Nanobody edits against an AraC effector-binding domain-containing protein

The target was an AraC effector-binding domain-containing protein, possibly one domain of it, with this sequence: MEPEIKSKSVFTVVGMKYRGKNENNEVPQFWDKFVPRMNEIKHAVGPAYGVMDNYDEKSGEFDYVAGLEVDSTADIPKGMVSMDVPERTYAVFTCTLPTLFEAFQHAYKTWLPQSGYKRAEGPEFEFYDENFNPEDENSKMYIYIPVVKT

The starting nanobody, numbered sequentially along its chain, was: QVQLQESGGGLVQTGGSLRLSCKASGRTFSRYDMAWSRQAPGKQREFVASITSRYNRTYYSGSVKGRFTVSRDNAKETVYLQMNDLKPEDSAVYYCAAEEFPGREGGYDGYTYWGRGTQVTVSS

In silico complex, binder last:
């Protein structure tokens, strides 16, 4: 599947941060903690994100932020953080929750090597728009991989 | 260069379990996407499971999903394959493979470095 190449301006996510290795499938379980608290985010402007950043090569730890895009960082709920995601060009792939890891594998192992792009610095993320229904395994979601032309 | 050495193979009864290990040596292990493949006599080598260098994303072939678990320990420079509920059709030489993230431009079937393999035999 060919991705869409999109530019996306800087945006801010407010949500809960996980730091770890995901060795025990903690990231999906982390959403169970976040979902009940989503309504606490007063300046949310719609979409939900799972943002991955700050990978430590030695330990294998990374940050994962489950959050909502906001137009203001005023009134951040207790136990939540804000995160700025920088302006970047992204390769955007459509997938579903059951195929999420397959989509990342396709992006990095199949598409990227032949694409004329390389991975740019910055976070990559899962994007859940207003049409996403987690109870429907066929519901579309997206992954965004930062890229730069070689 | 990275060198890969598999271990943990052997003879096991149907329904049993084995844990394979693959020790890597050379360049920084944490930069490598790791995978397991297998080859039975007279068959083509087939993908089994993979785990990425970043974010520990795992991917499994349909034939092993739910029974096998791939994991990694960067401090020990080792990738593992936990194989549960083994079946005779799982009998094969199991190979460990590695490719440096983000990969080389013009990449290929995903993995540049391969180990020598370890035999797994599942008896009825």
């Amino acid at each position: 599947m060919e991705p869409e190449i999109k530019s996306k301006s800087v945006f801010t996510v407010v949500g809960m941060k996980y730091r770890g290795k995901n060795e025990n499938n903690e990231v999906p379980q982390f959403w169970d903690k976040f979902v009940p608290r989503m309504n606490e985010i007063k300046h949310a402007v719609g979409p939900a994100y799972g943002v991955m950043d700050n990978y430590d090569e030695k330990s294998g730890e990374f940050d994962y932020v489950a959050g909502l895009e906001v137009d203001s960082t005023a009134d951040i709920p207790k136990g939540m953080v804000s995160m700025d995601v920088p302006e970047r060009t992204y390769a955007v792939f459509t997938c579903t929750l059951p195929t999420l890891f397959e989509a990342f594998q396709h992006a990095y192992k199949t598409w990227l090597p032949q694409s004329g792009y390389k991975r740019a610095e910055g976070p990559e993320f899962e994007f859940y728009d207003e049409n996403f229904n987690p109870e429907d395994e066929n519901s579309k979601m997206y992954i965004y991989i930062p890229v730069v032309k070689t | 260069q990275v060198q890969l050495q598999e271990s943990g193979g052997g003879l096991v009864q149907t329904g049993g379990s084995l844990r394979l290990s693959c020790k890597a040596s050379g360049r920084t292990f944490s930069r490598y996407d790791m995978a397991w493949s297998r080859q039975a006599p007279g068959k083509q080598r087939e993908f089994v499971a993979s785990i990425t260098s970043r974010y520990n994303r795992t991917y499994y072939s349909g034939s092993v999903k739910g029974r096998f678990t791939v994991s990694r320990d960067n401090a020990k420079e080792t990738v593992y394959l936990q194989m549960n509920d083994l079946k005779p059709e799982d009998s094969a030489v199991y190979y460990c493979a590695a490719e440096e993230f983000p990969g080389r431009e013009g990449g290929y079937d995903g993995y540049t470095y391969w180990g020598r393999g370890t035999q797994v035999t599942v008896s009825s």

None of these binders was made or assayed, so every structure and binding effect is a prediction.

The first step, Tyr59Ile/Gly103Asp/Arg104Leu, greatly increased predicted affinity over the starting design. In CDR2, Ile59 kept the tyrosine's contacts with target Glu102 and Gln105 and added target Phe101, a natural partner for an aliphatic side chain. In CDR3, Arg104 had only grazed target Pro113, whereas Leu104 lay against target Arg119, Ala120 and Glu121. Binder position 103 made no lasting contact either way, and binder Ser50 lost its hydrogen bond to target Gln105. This design became the reference, the basis for further edits and comparisons.

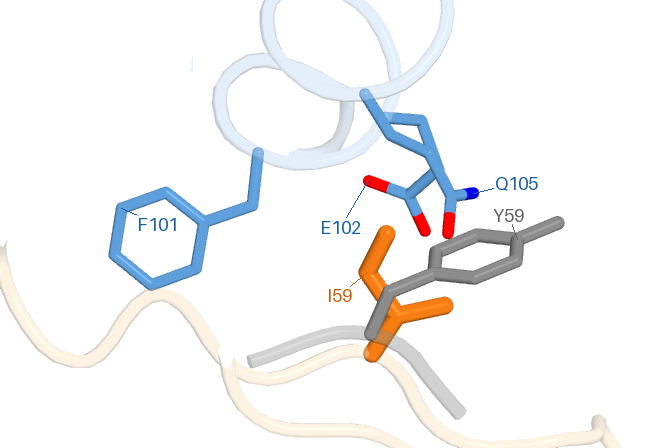
Tyr59Ile beside target Phe101, Glu102 and Gln105, with the old side chain gray, the new one orange and target residues blue. Here and below, any dashes link polar atoms that lie close in one sampled model; the text follows the consensus of the predictions, so the two can differ.

Thr28Ile/Asp33Val/Asn56Arg was predicted to be strongly deleterious and was dropped. Binder Asp33 had formed a salt bridge with target Lys109, and binder Asn56 a hydrogen bond to the backbone of target Lys21, while Thr28 in CDR1 had no stable partner. The variant could not be placed reliably on the target. Disrupting those polar links was a plausible cause, though no edit was isolated.

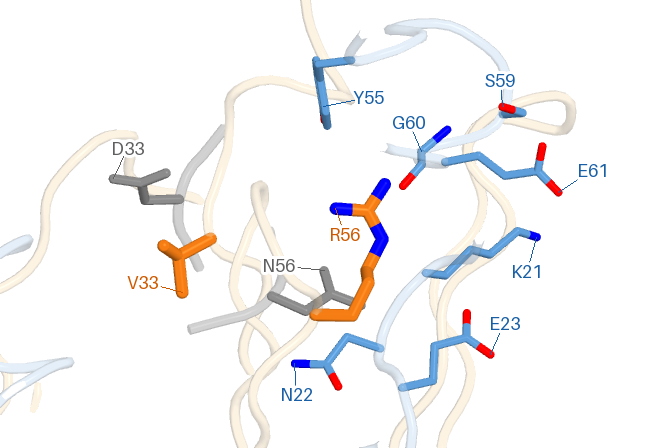
Asn56Arg and Asp33Val, with target residues including Lys21, Asn22 and Gly60.

With Ser30His/Leu104Trp/Tyr108Gln, predicted affinity decreased, and the reference stood. His30 still contacted target Glu57 but lacked the serine's backbone hydrogen bond to target Tyr55. Trp104, despite its size, kept only target Arg119 among the leucine's partners, and Gln108 gave up a faint contact with target Lys109. The binder's own Tyr55 also lost contact with target Glu124, so the cost may have been spread over several sites.

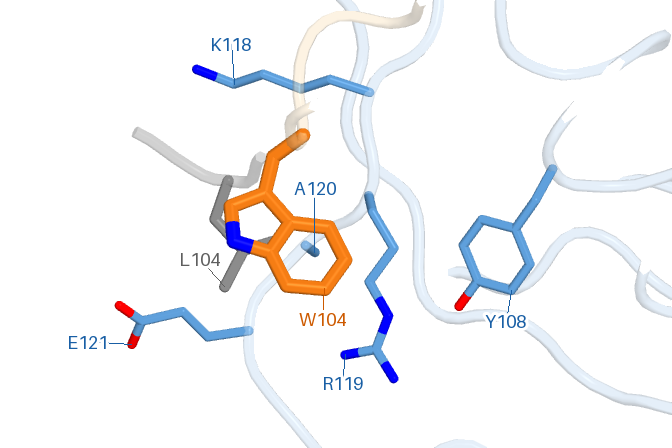
Leu104Trp near target Lys118, Arg119, Ala120 and Glu121.

The CDR2 step Arg54Gly/Tyr55Asn/Arg57Leu was expected to reduce affinity sharply and was not kept. In the reference, binder Arg54 rested on target Tyr55, and binder Tyr55 on target Met52, Phe62 and Glu124. Binder Arg57 lay across target Phe101 and Phe104 while forming a salt bridge with target Glu124. No credible complex emerged, perhaps because the smaller replacements removed both packing surface and a charge pair.

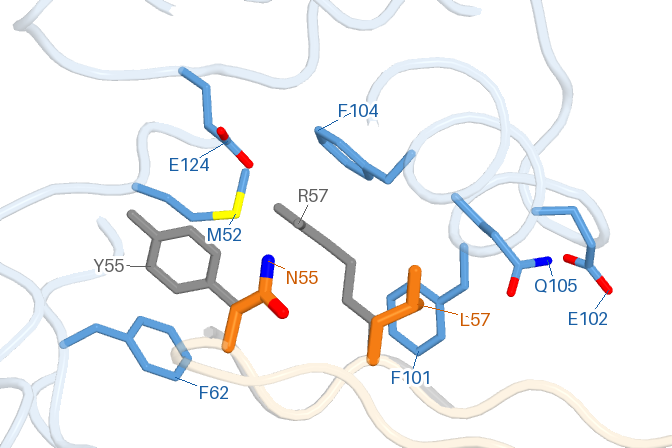
Tyr55Asn and Arg57Leu laid onto the earlier design's pose, near target Met52, Phe62, Phe101, Phe104 and Glu124.

The single reversion Ile59Tyr caused a large decrease in predicted affinity. Tyrosine touched only target Glu102, giving up target Phe101 and Gln105, and a new salt bridge from binder Glu99 to target Lys109 did not compensate. This isolated the value of Ile59, which was retained, and suggested that a compact, branched side chain fitted this target helix better than a long aromatic one.

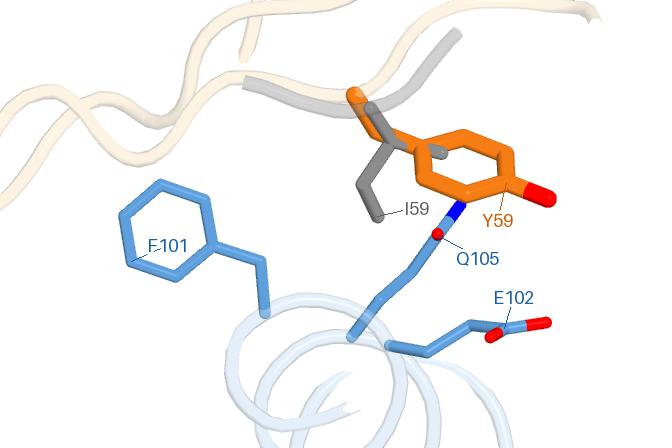
Ile59Tyr beside target Phe101, Glu102 and Gln105.

Leu104Asn was predicted to be neutral. Asparagine touched target Lys118 in place of Arg119, Ala120 and Glu121, and framework Asn74 gained a hydrogen bond to target Tyr55. Since a polar residue served about as well, the leucine's hydrophobic contact was probably not essential. The reference kept Leu104.

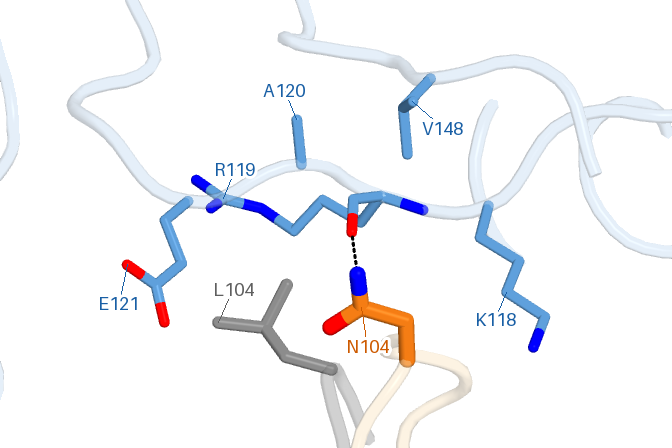
Leu104Asn with target Lys118, Arg119, Ala120, Glu121 and Val148.

Tyr55Phe/Ile59Arg/Leu104Trp lowered predicted affinity steeply and was set aside. The edits removed the hydroxyl from the binder ring beside target Met52, Phe62 and Glu124, put a long charged residue where isoleucine had met target Phe101, and added bulk near target Arg119. With no dependable model of the bound variant, the contacts could not show which mattered most.

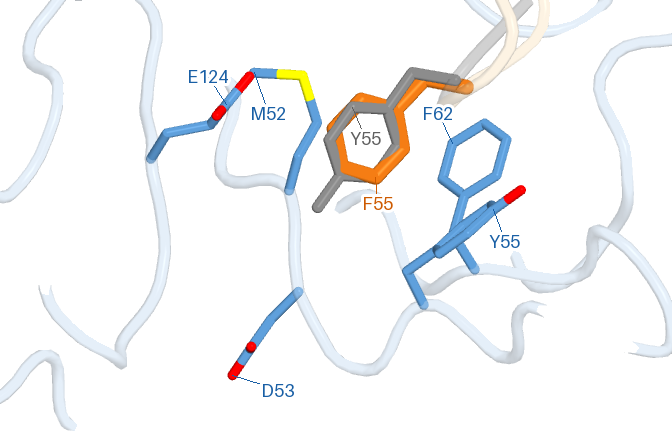
Tyr55Phe among target Met52, Asp53, Tyr55, Phe62 and Glu124.

On its own, Tyr55Glu was predicted to be highly deleterious, so the tyrosine stayed. Its ring had packed against target Met52, Phe62 and Glu124, and the variant had no well-defined binding position. Glutamate probably suited this site poorly because it offered no aromatic face to the hydrophobic residues and brought a negative charge toward target Glu124.

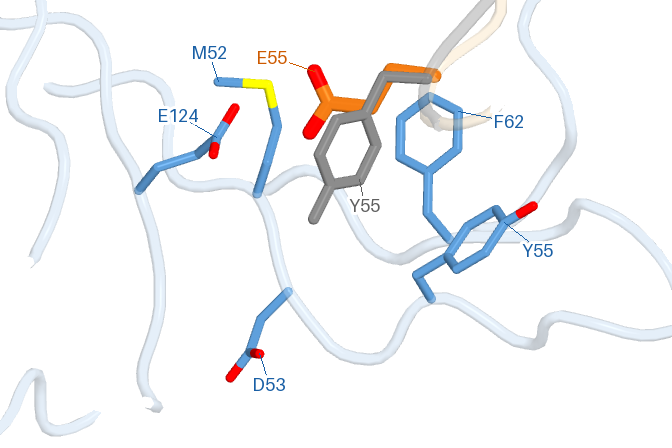
Tyr55Glu overlaid on the earlier design's pose, with target Met52, Phe62 and Glu124.

Asp33Gln/Phe101Leu/Thr112Ile was expected to enhance affinity, and all three edits entered the reference. Gln33 exchanged the aspartate's salt bridge to target Lys109 for a hydrogen bond to target Gln105, while binder Glu99 took over the lysine. Leu101 leaned on that same lysine, whereas the phenylalanine had met target Tyr108. Binder Pro102 gained contact with target Leu112, and binder Asn56 a hydrogen bond to the backbone of target Gly60. Binder position 112 had no persistent contact before or after. This step alone could not divide the credit.

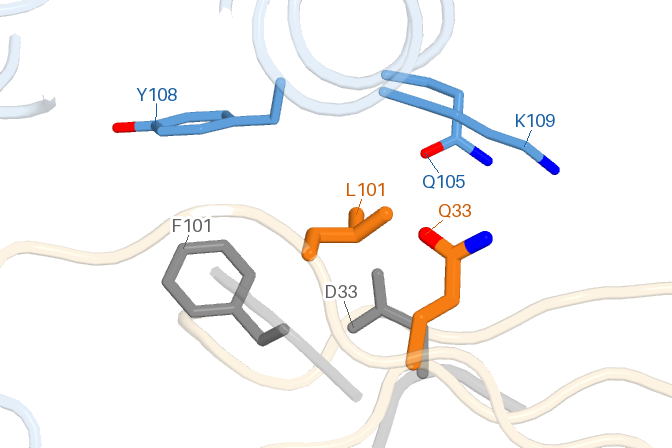
Phe101Leu and Asp33Gln beside target Gln105, Tyr108 and Lys109.

Ser30Gly increased predicted affinity and was carried forward. The serine had touched and hydrogen-bonded to target Glu57, while glycine instead restored the backbone hydrogen bond to target Tyr55. Binder Arg31 regained its packing and salt bridge with target Glu57, and binder Arg54 gained contact with target Arg119, although binder Asn56 lost its bond to target Gly60. Removing the side chain may have let CDR1 settle more favorably against this target loop.

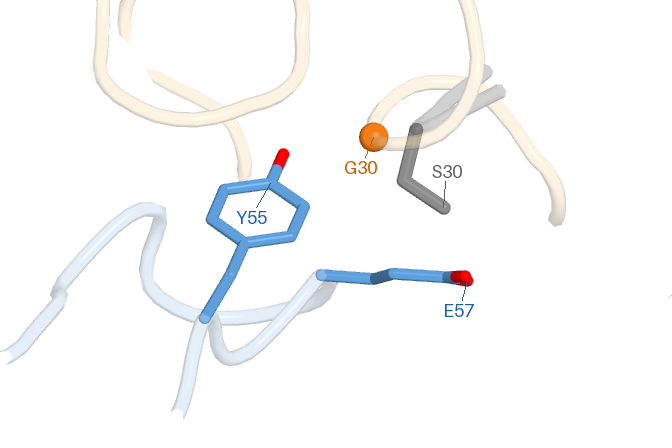
Ser30Gly next to target Tyr55 and Glu57.

Under Arg54Phe/Ile59Tyr/Leu104Gly, predicted affinity fell far below that of the reference, which was retained. Binder Arg54 had contacted target Tyr55 and Arg119, while Leu104 of the binder by now only brushed that arginine. The variant's placement was too uncertain to interpret. Ile59Tyr had already been costly alone, at the contact with target Phe101 and Gln105, so this step said little about the other edits.

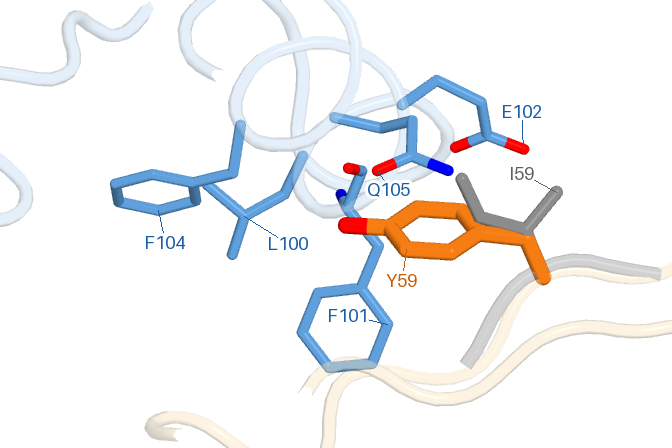
Ile59Tyr laid onto the earlier design's pose, near target Phe101, Glu102 and Gln105.

Arg57Lys/Glu99Gln/Leu104Ala was expected to reduce affinity greatly and was discarded. No reliable bound structure was obtained. Gln99 removed the charge that had paired with target Lys109. Lys57 kept its charge but lacked arginine's flat guanidinium group, which may have helped combine packing on target Phe101 and Phe104 with the salt bridge to target Glu124. Ala104 replaced a residue that scarcely reached the target, making it a less likely cause.

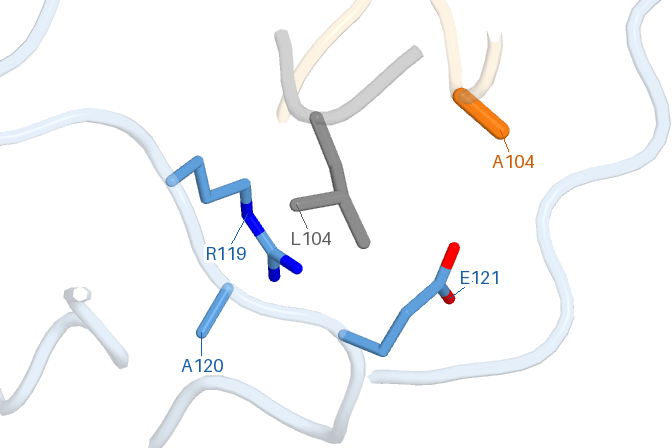
Leu104Ala superimposed on the earlier design's pose, with target Arg119, Ala120 and Glu121.

Gly30Pro/Tyr55Phe/Asn56Gly brought a large decrease in predicted affinity and was not adopted. Pro30 touched target Glu57 but lost the backbone hydrogen bond to target Tyr55. Phe55 kept most of the tyrosine's contacts, except target Asp53. Gly56 only skimmed target Lys21 and Asn22, without the asparagine's bond to the Lys21 backbone. The lost polar contacts may have outweighed any relief from binder Glu105 no longer lying near the like-charged target Glu121.

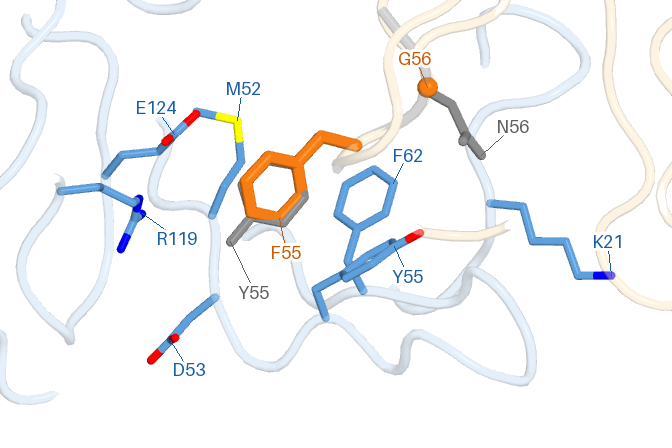
Tyr55Phe and Asn56Gly with target Lys21, Met52, Asp53, Phe62 and Glu124.

Arg31Ser/Arg54Phe/Pro102Asp was predicted to be severely deleterious, leaving the reference unchanged. Ser31 could not replace the arginine's salt bridge with target Glu57, and Asp102 put a charge where proline had nestled against target Tyr108, Leu112 and Pro113. Phe54 removed a positive charge near target Arg119, but any benefit was hidden. The variant lacked a convincing pose, so these explanations remained inferences from the old contacts.

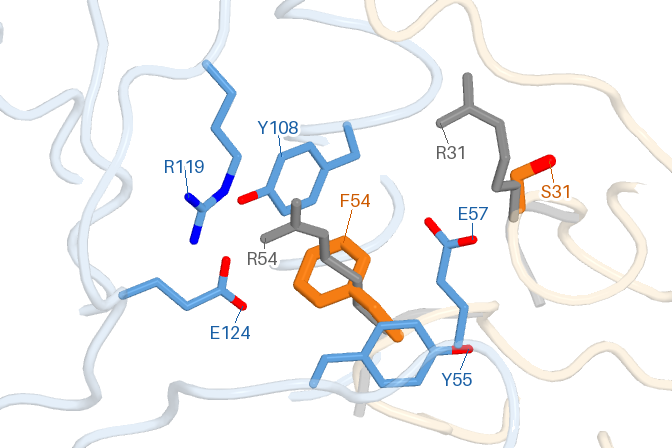
Arg54Phe and Arg31Ser laid onto the earlier design's pose, near target Tyr55, Glu57 and Arg119.

The reversion Leu101Phe decreased predicted affinity. Phenylalanine returned to target Tyr108, giving up the leucine's contact with target Lys109, and binder Pro102 lost its packing on target Leu112 and Pro113. Binder Asn56 recovered its bond to target Gly60, to no net benefit. The larger ring may have kept the neighboring proline from seating on the helix. Leu101 stayed, now supported by a direct comparison.

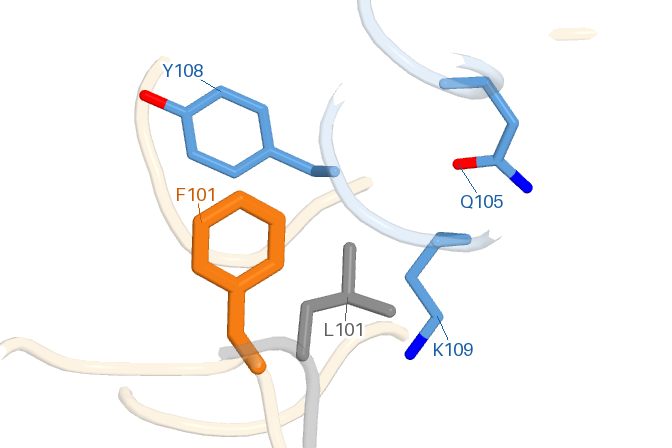
Leu101Phe beside target Gln105, Tyr108 and Lys109.

Tyr55Gln was expected to reduce affinity by a wide margin and was rejected. The binder's tyrosine had sat among target Met52, Asp53, Tyr55, Phe62 and Glu124, and the glutamine variant could not be positioned with confidence. Because an uncharged replacement fared poorly, as glutamate had, loss of the phenolic ring explained both results better than charge repulsion alone.

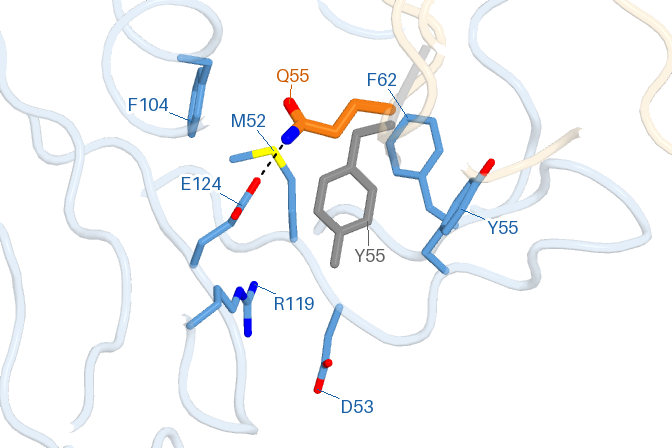
Tyr55Gln among target Met52, Asp53, Tyr55, Phe62 and Glu124.

Gly30Trp/Asn56Gln/Thr58Trp was predicted to be deleterious and was not carried forward. Trp58 packed against target Asn25 and Phe101, where threonine had only grazed the latter. Trp30 met target Glu57 but lost the backbone bond to target Tyr55, and binder Arg31 lost its salt bridge to that glutamate. Gln56 did not preserve the bond to target Lys21, and binder Tyr55 lost contact with target Asp53. The added bulk apparently could not repay the missing polar interactions.

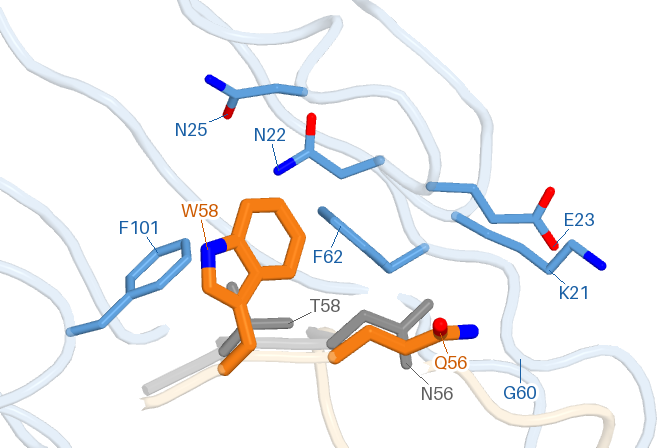
Asn56Gln and Thr58Trp with target Lys21, Asn25, Gly60 and Phe101.

With Gln33Tyr/Arg54Tyr/Glu99Gly, predicted affinity decreased sharply, and the reference held. The replaced residues had supplied, respectively, a hydrogen bond to target Gln105, packing on target Tyr55 and Arg119, and the salt bridge to target Lys109. No trustworthy complex was modelled. Leaving the lysine without its acidic partner may have contributed, but the edits were not separated.

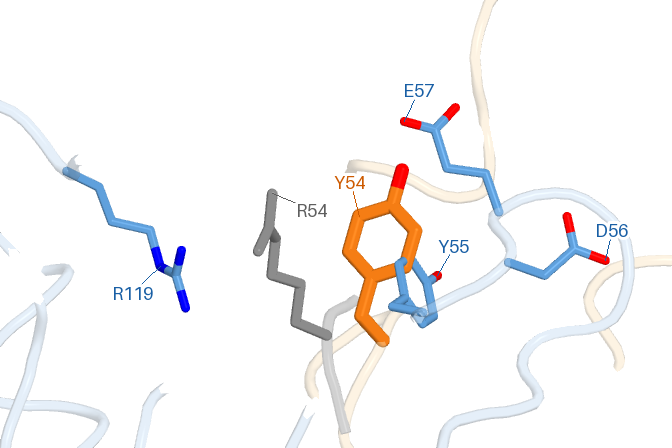
Arg54Tyr overlaid on the earlier design's pose, with target Tyr55, Asp56, Glu57 and Arg119.

The best design overall carried Ser30Gly/Asp33Gln/Tyr59Ile/Phe101Leu/Gly103Asp/Arg104Leu/Thr112Ile. Its interface was modelled with confidence, and its predicted affinity was far above that of the starting nanobody.

Its sequence was: QVQLQESGGGLVQTGGSLRLSCKASGRTFGRYQMAWSRQAPGKQREFVASITSRYNRTIYSGSVKGRFTVSRDNAKETVYLQMNDLKPEDSAVYYCAAEELPDLEGGYDGYIYWGRGTQVTVSS

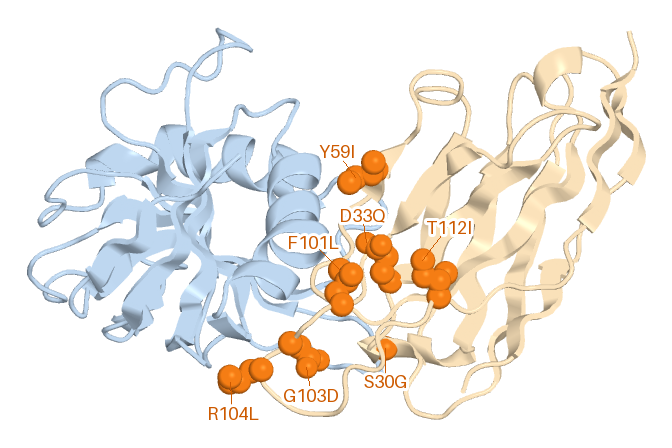
The whole final complex, with the target pale blue, the binder pale orange and side chains that differ from the start as orange spheres.

The predictions favored an interface centered on CDR2. The clearest preferences were for tyrosine at binder position 55, against target Met52, Phe62 and Glu124, and compact, hydrophobic isoleucine at 59, against target Phe101 and Gln105. Single edits also favored glycine over serine at binder position 30, beside the target's Tyr55 loop, and leucine over phenylalanine at 101, which accompanied packing of binder Pro102 on target Leu112 and Pro113.

Around these, the favored design paired binder Arg57 with target Glu124, binder Arg31 with target Glu57, and binder Glu99 with target Lys109. Its Asn56 and Gln33 hydrogen-bonded to target Lys21 and Gln105, and its Arg54 packed on target Tyr55. These binder positions were changed only in combinations, so their individual importance was less certain. Binder position 104 accepted either leucine or asparagine.

The predictions argued against glutamate or glutamine at binder position 55 and against the original aromatic residues at 59 and 101. More tentatively, they disfavored phenylalanine at 55, proline or bulky residues at 30, and removing a salt bridge without supplying another partner for the target's charge.